# A nanobody against Sarcocystidae deoxyribose-phosphate aldolase

The nanobody covers a largely helical surface of deoxyribose-phosphate aldolase from Sarcocystidae. One side comes from near the enzyme's N-terminus and the other from near its C-terminus, and together they present small hydrophobic patches among polar and charged side chains. All structures and binding outcomes here come from computation rather than experiment.

Target sequence: MDAEQQACRAYVARRVISLIDATDLSEGSTEQSVTKLCEDALKIPRAAAVCVWPSAVKFIKKVLPSRLPEAAELTVATVLNFPSGKGSVEVVTSEALRALSDGADELDLVVDWELLNRDANAGEAALRTLVSAVRKVSGSAVLKVILETGMLSSDVPDLVVRASKAALESGADMLKTSTGKVTVNATLPAVRDMCRAIKEYQEVHKDSRIVGIKIAGGVKSLDVCAQYLNLVSDALGADFVTKRTFRIGASSLLAGAREFVL

Starting nanobody: EVQLVESGGGLVQAGGSLRLSCVASGIILSDFANAWYRQPPGNERDWVATIMIDTTRYADSVKGRFTVSRDNAKNTLYLQMNSLEPEDTATYYCWDFILEIWGQGTLVTVSS

The two are predicted to dock like this:
């Protein structure tokens, strides 16, 4: 391994770290594990955000800073309608309001992807209704819409593109691939389709609205992450890849990436 | 099969120019990092230039004379070499961050 190859890995690692939503959505999540997650996210270079259960949002925003003052600077993402995607509009909007009251900065909303598979027209209509309703109550919070792309049927033409466009048109700020809780999560073909949807959305909606993408589920190494970054950069341009427009949701990637920086 | 193929080498007089190409087949070149290396006759392989998403880097010996670039539509990495010197005589190789493989190389001979 020569010095330039090592420098390239360190460069990629620093860039990737700044794009990570450092995630703890485990069943065994505790105040202790969440504190450790936040400490790891705050090391230099900092992760983009932490992504936690709704029950952890208030702890991070209102309790943790008394003993970890830098935690006040963290961006905190949480999940809605997670992981099933089957909640009613009323239940999910109540979840959104509660998370926002607790201080959430970003909301990762699961749509009914099983309905999209069964009946693409009905699934799209349900997606638009749910995303629009959450958008109306979420104010300036970043809204990411989880499509569960790895589980969407390839038998329905362009289903990922279709669902992605519907989410963007309904007010999503970012398209997110996966919950991480299913058998197939992020894939390169699905991300390619999401990029196509973003490009087509921007061509029709020639406005200043910034939209992005979040890759989640199974991104466990720098090399896998680099493949997704390469795909997105090729499709949407190198300038597209910033923490506002590109995120990686991962539970183990941060620690591994930091090894290349040291 | 995944391959990197360098071309554009040849014999050129000092002060001349050449443009090297590296075409990837079976894979898309990485946007993160691609590099040119060279191996002078009887010597070890030396780094020449690197292109990354938002920056380029050059060895001190080639700064201002060489330019690395990429054409994504053609899946091709380029090295524009101007003001060539006899010390630039080498076999030139391209490298891709994701693949971590080398091409066959292309020979550049700069006569005095």
């Amino acid at each position: 391994m020569d010095a330039e190859q090592q420098a390239c890995r360190a460069y990629v690692a620093r860039r990737v770290i700044s794009l990570i939503d450092a995630t703890d959505l485990s069943e065994g999540s505790t105040e202790q594990s969440v504190t450790k997650l936040c400490e790891d996210a705050l090391k230099i270079p900092r992760a983009a955000a932490v992504c936690v259960w709704p029950s952890a949002v208030k702890f991070i925003k209102k309790v943790l800073p008394s003993r970890l003052p830098e935690a006040a600077e963290l961006t905190v993402a949480t999940v809605l309608n997670f992981p099933s995607g089957k909640g009613s509009v009323e239940v999910v909007t109540s979840e959104a309001l509660r998370a926002l009251s607790d201080g959430a900065d970003e909301l990762d909303l699961v749509v009914d992807w099983e309905l999209l598979n069964r009946d693409a027209n009905a699934g799209e209509a349900a997606l638009r209704t749910l995303v629009s309703a959450v958008r109306k109550v979420s104010g300036s919070a970043v809204l990411k819409v989880i499509l569960e792309t790895g589980m969407l049927s390839s038998d329905v033409p362009d289903l990922v593109v279709r669902a992605s466009k519907a989410a963007l048109e309904s007010g999503a700020d970012m398209l997110k691939t996966s919950t991480g809780k299913v058998t197939v999560n992020a894939t390169l073909p699905a991300v390619r389709d999401m990029c196509r949807a973003i490009k087509e959305y921007q061509e029709v909606h020639k406005d200043s609205r910034i939209v992005g993408i979040k890759i989640a589920g199974g991104v466990k190494s720098l090399d896998v992450c680099a493949q997704y970054l390469n795909l997105v950069s090729d499709a949407l341009g190198a300038d597209f890849v910033t923490k506002r427009t590109f995120r990686i949701g991962a539970s183990s990637l941060l620690a591994g990436a930091r090894e290349f920086v040291l | 099969e995944v391959q990197l193929v360098e071309s554009g080498g040849g014999l050129v007089q000092a002060g001349g120019s050449l443009r090297l190409s590296c075409v990837a087949s079976g894979i898309i070149l990485s946007d993160f990092a691609n590099a040119w290396y060279r191996q002078p006759p009887g010597n070890e392989r030396d780094w020449v230039a690197t292109i990354m998403i938002d920056t380029t880097r050059y060895a001190d010996s080639v700064k201002g004379r060489f330019t690395v670039s990429r054409d994504n539509a053609k899946n091709t990495l380029y090295l524009q070499m101007n003001s060539l010197e006899p010390e630039d005589t080498a076999t030139y190789y391209c490298w891709d961050f994701i693949l971590e493989i080398w091409g066959q190389g292309t020979l550049v001979t700069v006569s005095s």

Residues are numbered sequentially along each chain, without an antibody numbering scheme. All mutations are in the nanobody, and each mutant is compared with the parent sequence, the best design so far.

## The contacts at target E4 and R9

T50H, in CDR2, is predicted to destabilize the complex. The original threonine hydrogen-bonds to target E4. Histidine can also donate a hydrogen bond, but its ring may fit poorly here. The mutant has no reliable pose against which to check that idea.

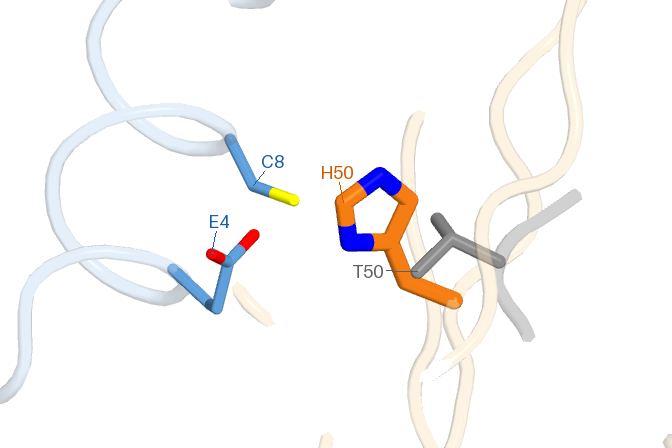
T50H beside target E4 and C8, with the old side chain gray, the new one orange and target residues blue. Dashes in these pictures mark polar contacts in a single prediction; a bond that most other predictions lack is treated as absent in the text.

The double mutant T50R/I53W ranks far lower. It replaces both the threonine at target E4 and an isoleucine resting against target R15 with much larger residues. Crowding is plausible, but the pose is uncertain and neither mutation can be blamed alone.

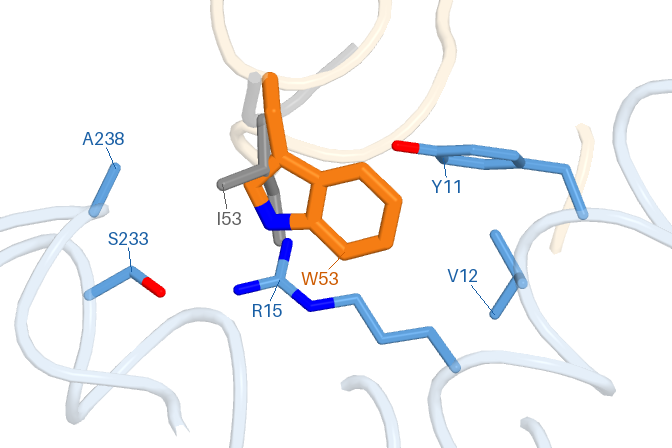
I53W with target Y11, V12, R15, S233 and A238.

In CDR3, E100Y is predicted to be harmful. The glutamate forms a salt bridge with target R9, which a neutral tyrosine cannot reproduce. With no dependable model of this complex, the lost charge and the added bulk both remain possible causes.

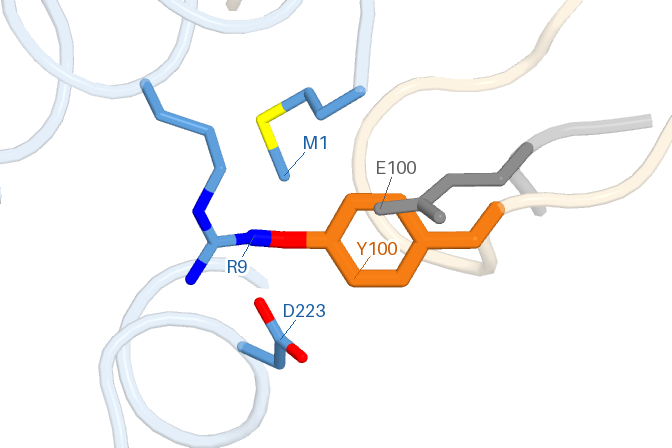
E100Y with target M1, R9 and D223.

D31N/T50A/I53V is predicted to bind worse. In the parent, D31 hydrogen-bonds to target S233 and, through its backbone, to target N230. The mutations neutralize this residue, remove the hydroxyl facing target E4 and shorten the side chain against target R15. No pose emerges clearly enough to show what survives.

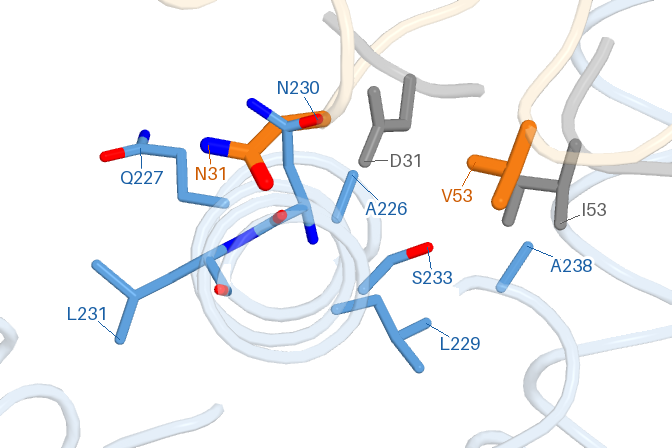
D31N and I53V near target N230, S233 and A238, with the mutant laid onto the parent's pose.

T50Q alone is predicted to destabilize the complex greatly. Glutamine could in principle hydrogen-bond to target E4 as threonine does, yet the mutant finds no convincing pose. Polarity alone seems insufficient, and threonine's short reach may matter too.

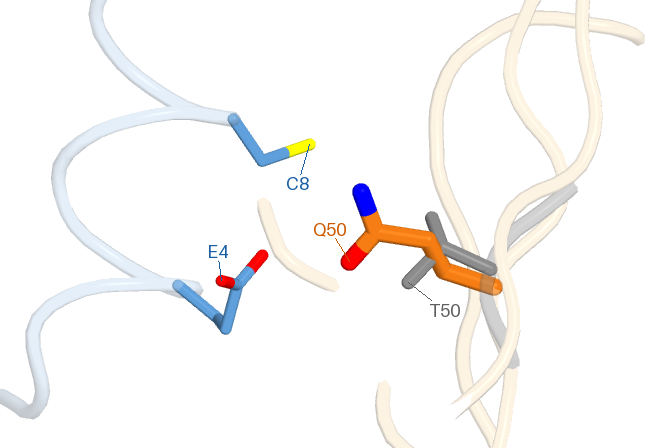
T50Q beside target E4 and C8.

## The surface from target R15 to S233

D31I/E100N ranks higher and becomes the parent sequence. Binder I31 keeps the backbone hydrogen bond to target N230 and lies against target S233 instead of hydrogen-bonding to it, while binder I28 gains contact with target D234. Binder N100 gives up the salt bridge and only grazes target Q5, so that bridge is dispensable in this combination. Removing an acid near target D234 may ease repulsion, although the two mutations cannot be separated.

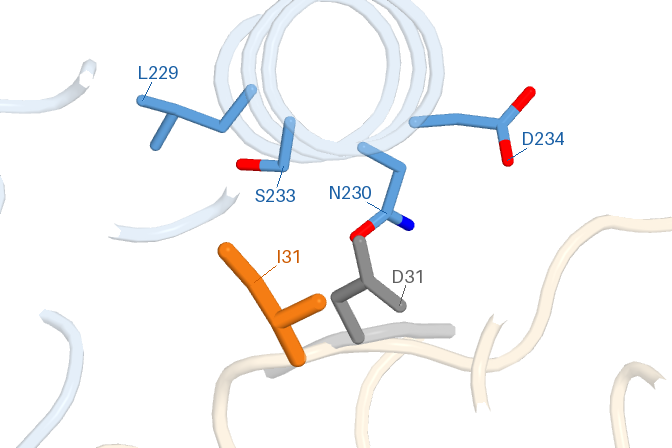
D31I with target L229, N230, S233 and D234.

I31N/F32L, both in CDR1, is predicted to stabilize the complex and is carried forward. Binder N31 makes the same contacts as the isoleucine, with a side chain perhaps better suited to polar surroundings. Binder L32 retains the phenylalanine's contacts with target V12 and L229 and also reaches A226. A flexible aliphatic group may settle into this hydrophobic patch more easily than a flat ring.

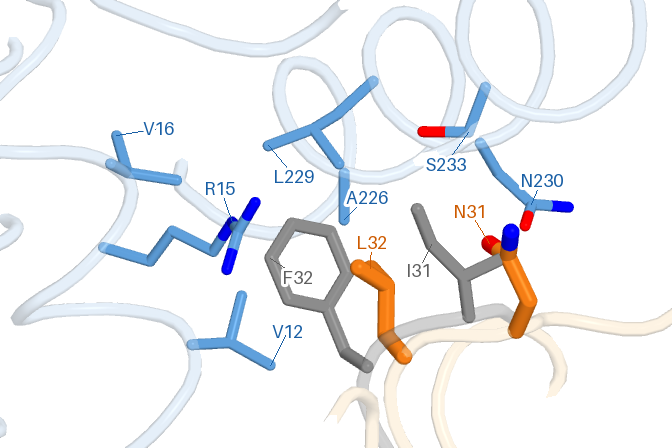
I31N and F32L with target V12, A226, L229, N230 and S233.

The single mutation I53T is predicted to be helpful and joins the parent sequence. Isoleucine lies against target Y11 and R15, whereas threonine stays against R15 and adds a hydrogen bond to it. Its methyl and hydroxyl groups probably suit an arginine, which has both a hydrocarbon stem and a polar tip. The gain comes despite the loss of binder L29's backbone hydrogen bond to target N230.

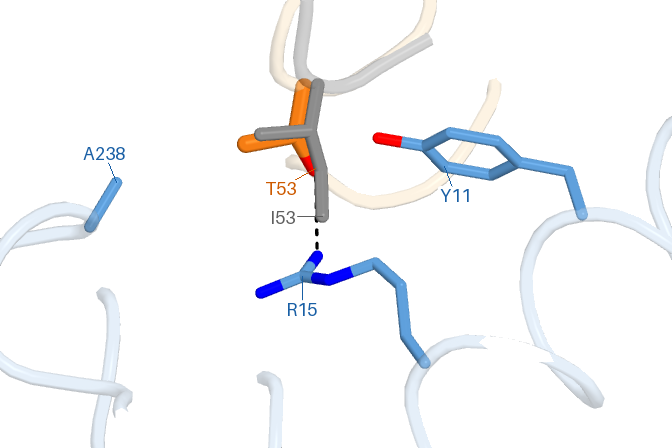
I53T with target Y11, R15 and A238.

T53L/I98V ranks lower. Leucine cannot make the hydrogen bond to target R15 and merely brushes that residue, Y11 and A238. In CDR3, isoleucine covers target A226, Q227 and N230, but valine here keeps only A226. A new hydrogen bond from binder N31 to target S233 apparently does not compensate.

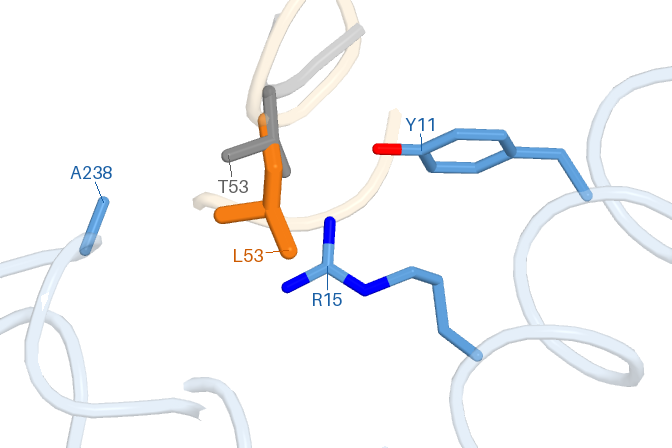
T53L with target Y11, R15 and A238.

## The hydrophobic center and its polar rim

T50I/R57Y/F97P is predicted to bind worse. Both polar links from CDR2 to target E4 disappear: binder I50 only rests against E4 and C8, and binder Y57 loses the arginine's salt bridge without finding a stable partner. Proline trades the phenylalanine's packing on target C8, R9, V12 and A226 for a backbone hydrogen bond to R9. Neighboring contacts also rearrange, so the cost cannot be assigned to one position.

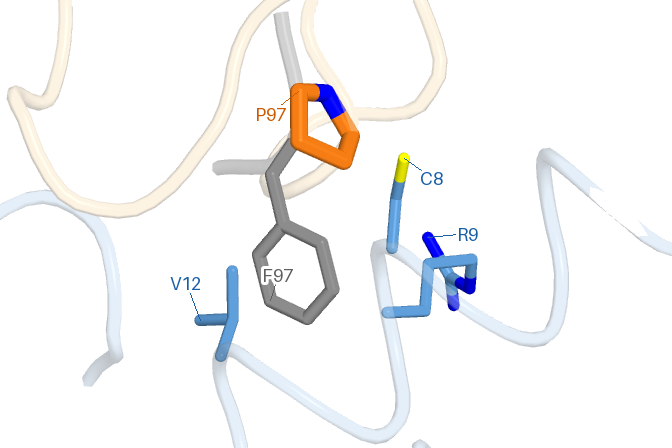
F97P with target C8, R9 and V12, with the parent laid onto the mutant's pose.

I28M/S30N/I98E is predicted to be very harmful. Binder M28 stays on target D234 and gains a backbone hydrogen bond to target N230, while binder position 30 remains peripheral. Binder E98 loses target Q227 and places a charge against the nonpolar A226, which may be costly. CDR1 contacts shift as well: N31 moves its backbone hydrogen bond from target N230 to R15, and L32 leaves target L229.

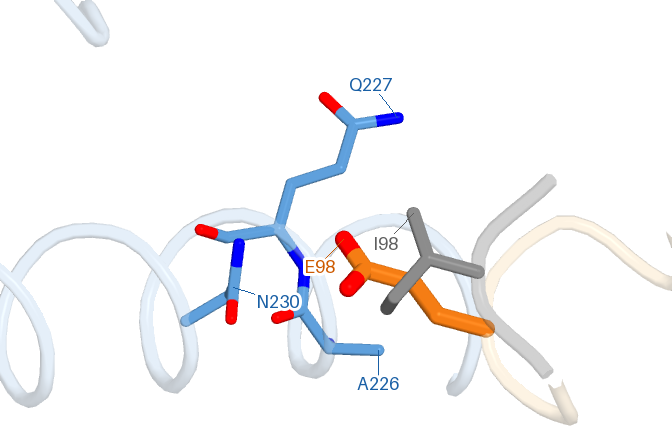
I98E with target A226, Q227 and N230.

For L32Q/T50N, predicted binding is much worse. Glutamine abandons the leucine's patch of target V12, A226 and L229 and hydrogen-bonds to R15. Binder N50 preserves the hydrogen bond to target E4 and adds contact with C8, which binder F97 loses. Uncovering the hydrophobic patch is a likely cost, though the asparagine may contribute.

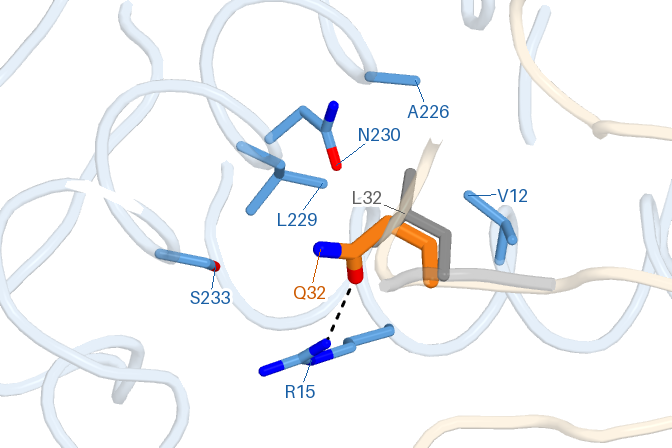
L32Q with target V12, R15, A226 and L229.

S30I/R57K/F97Q ranks far below the parent. Binder I30 reaches target A238, and binder K57 maintains the salt bridge with target E4. Binder Q97 still lies on target C8, R9 and V12, but both it and binder L32 lose A226. Binder N31 also switches its backbone hydrogen bond from target N230 to R15. A polar amide is probably a poor substitute for an aromatic ring here, although the shift in CDR1 could matter as much.

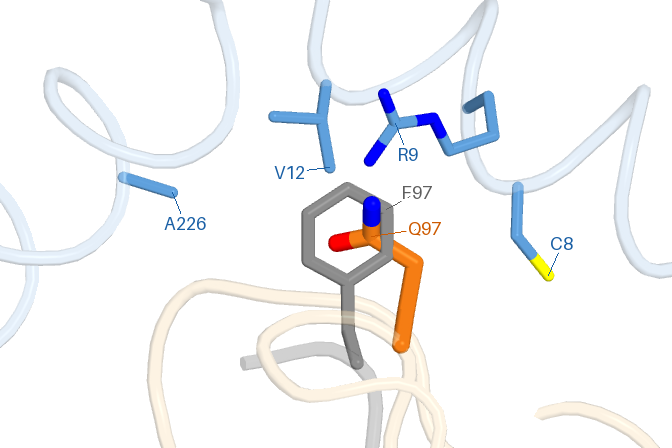
F97Q with target C8, R9, V12 and A226.

## The contacts around target N230

S30T/N31D/T53M is predicted to destabilize the complex severely. Binder T30, like the serine, makes only glancing contact. Binder D31 loses the backbone hydrogen bond to target N230 and has no lasting partner, while binder M53 lies against target R15 and A238 without threonine's hydrogen bond. These losses fit a preference for neutral polar residues at positions 31 and 53.

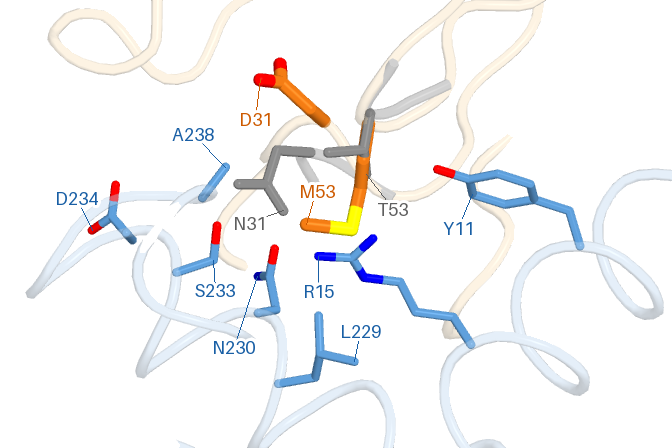
N31D and T53M with target R15, N230, S233, D234 and A238.

M52L/I98V/L99Y is predicted to bind better and becomes the parent sequence. Binder L52 keeps the methionine's contact with target Y11 but not with C8. This time V98 retains all of the isoleucine's partners, target A226, Q227 and N230. Binder Y99 lies against target Q227, where leucine made no lasting contact. The added ring may explain the gain, but it is not tested alone. I98V also appears in a lower-ranking mutant, so its effect is unresolved.

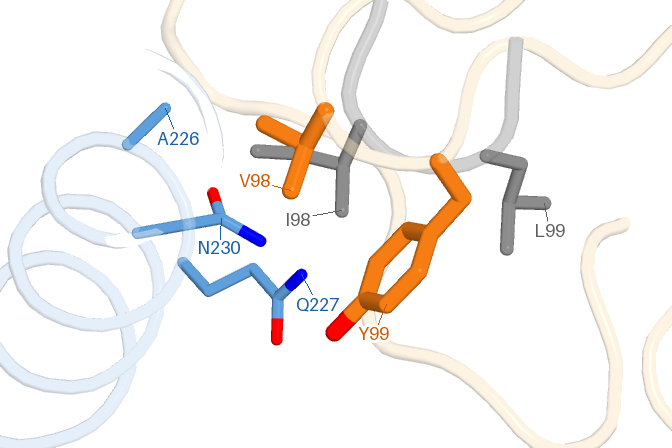
I98V and L99Y with target A226, Q227 and N230.

On its own, S30T is predicted to be harmful. Threonine sits more fully against target N230 than serine does, and binder L32 gains contact with target R15. These added contacts do not explain the lower rank.

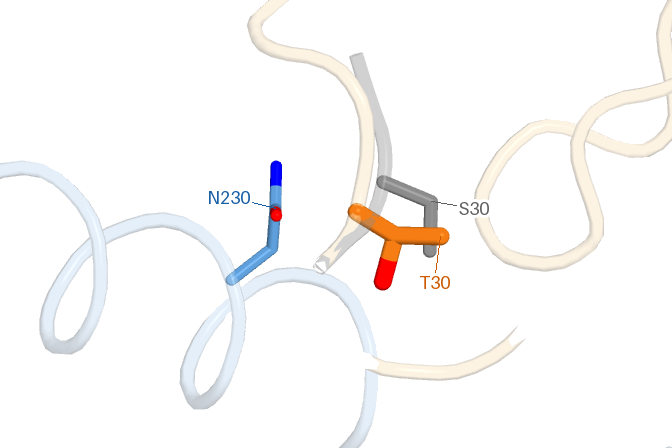
S30T beside target N230.

## The whole interface

The best design carries D31N/F32L/M52L/I53T/I98V/L99Y/E100N. It ranks far higher than the starting nanobody, and its interface is predicted with confidence.

Final nanobody: EVQLVESGGGLVQAGGSLRLSCVASGIILSNLANAWYRQPPGNERDWVATILTDTTRYADSVKGRFTVSRDNAKNTLYLQMNSLEPEDTATYYCWDFVYNIWGQGTLVTVSS

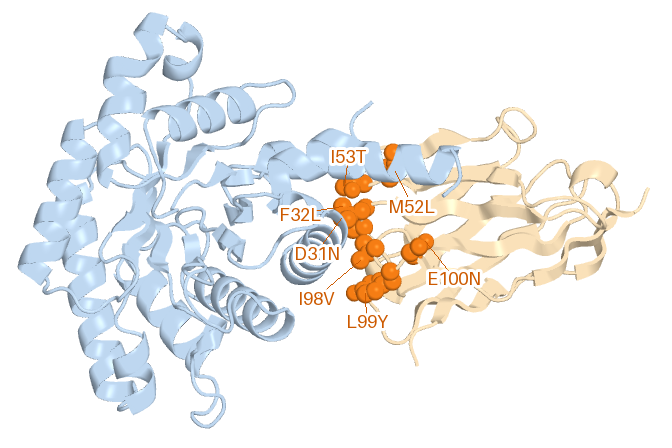
The final complex, with the target pale blue, the nanobody pale orange and side chains that differ from the start as orange spheres.

The predictions favor a hydrophobic center, with binder L32 on target V12, A226 and L229, and binder F97 on target C8, R9 and V12. Binder A33 and W95 also cover target C8, and binder L52 rests on target Y11. Beside them, an aliphatic residue at binder position 98 and a tyrosine at 99 cover the area around target Q227.

At the rim, the models favor specific polar partners. Target E4 pairs with binder T50 and a positive charge at 57, and target R15 with the small hydroxyl side chain of binder T53. Binder Y37 and D54 hydrogen-bond to target D2 and Y11, respectively. The backbones of binder residues 28 and 31 hold target N230, with a neutral side chain preferred at 31.

The clearest changes to avoid are those predicted to be harmful alone: histidine or glutamine at binder position 50, threonine at 30 and tyrosine at 100. Combined mutants also argue, less directly, against glutamine at 32 or 97, an acid at 31 or 98, and large hydrophobic residues at 53.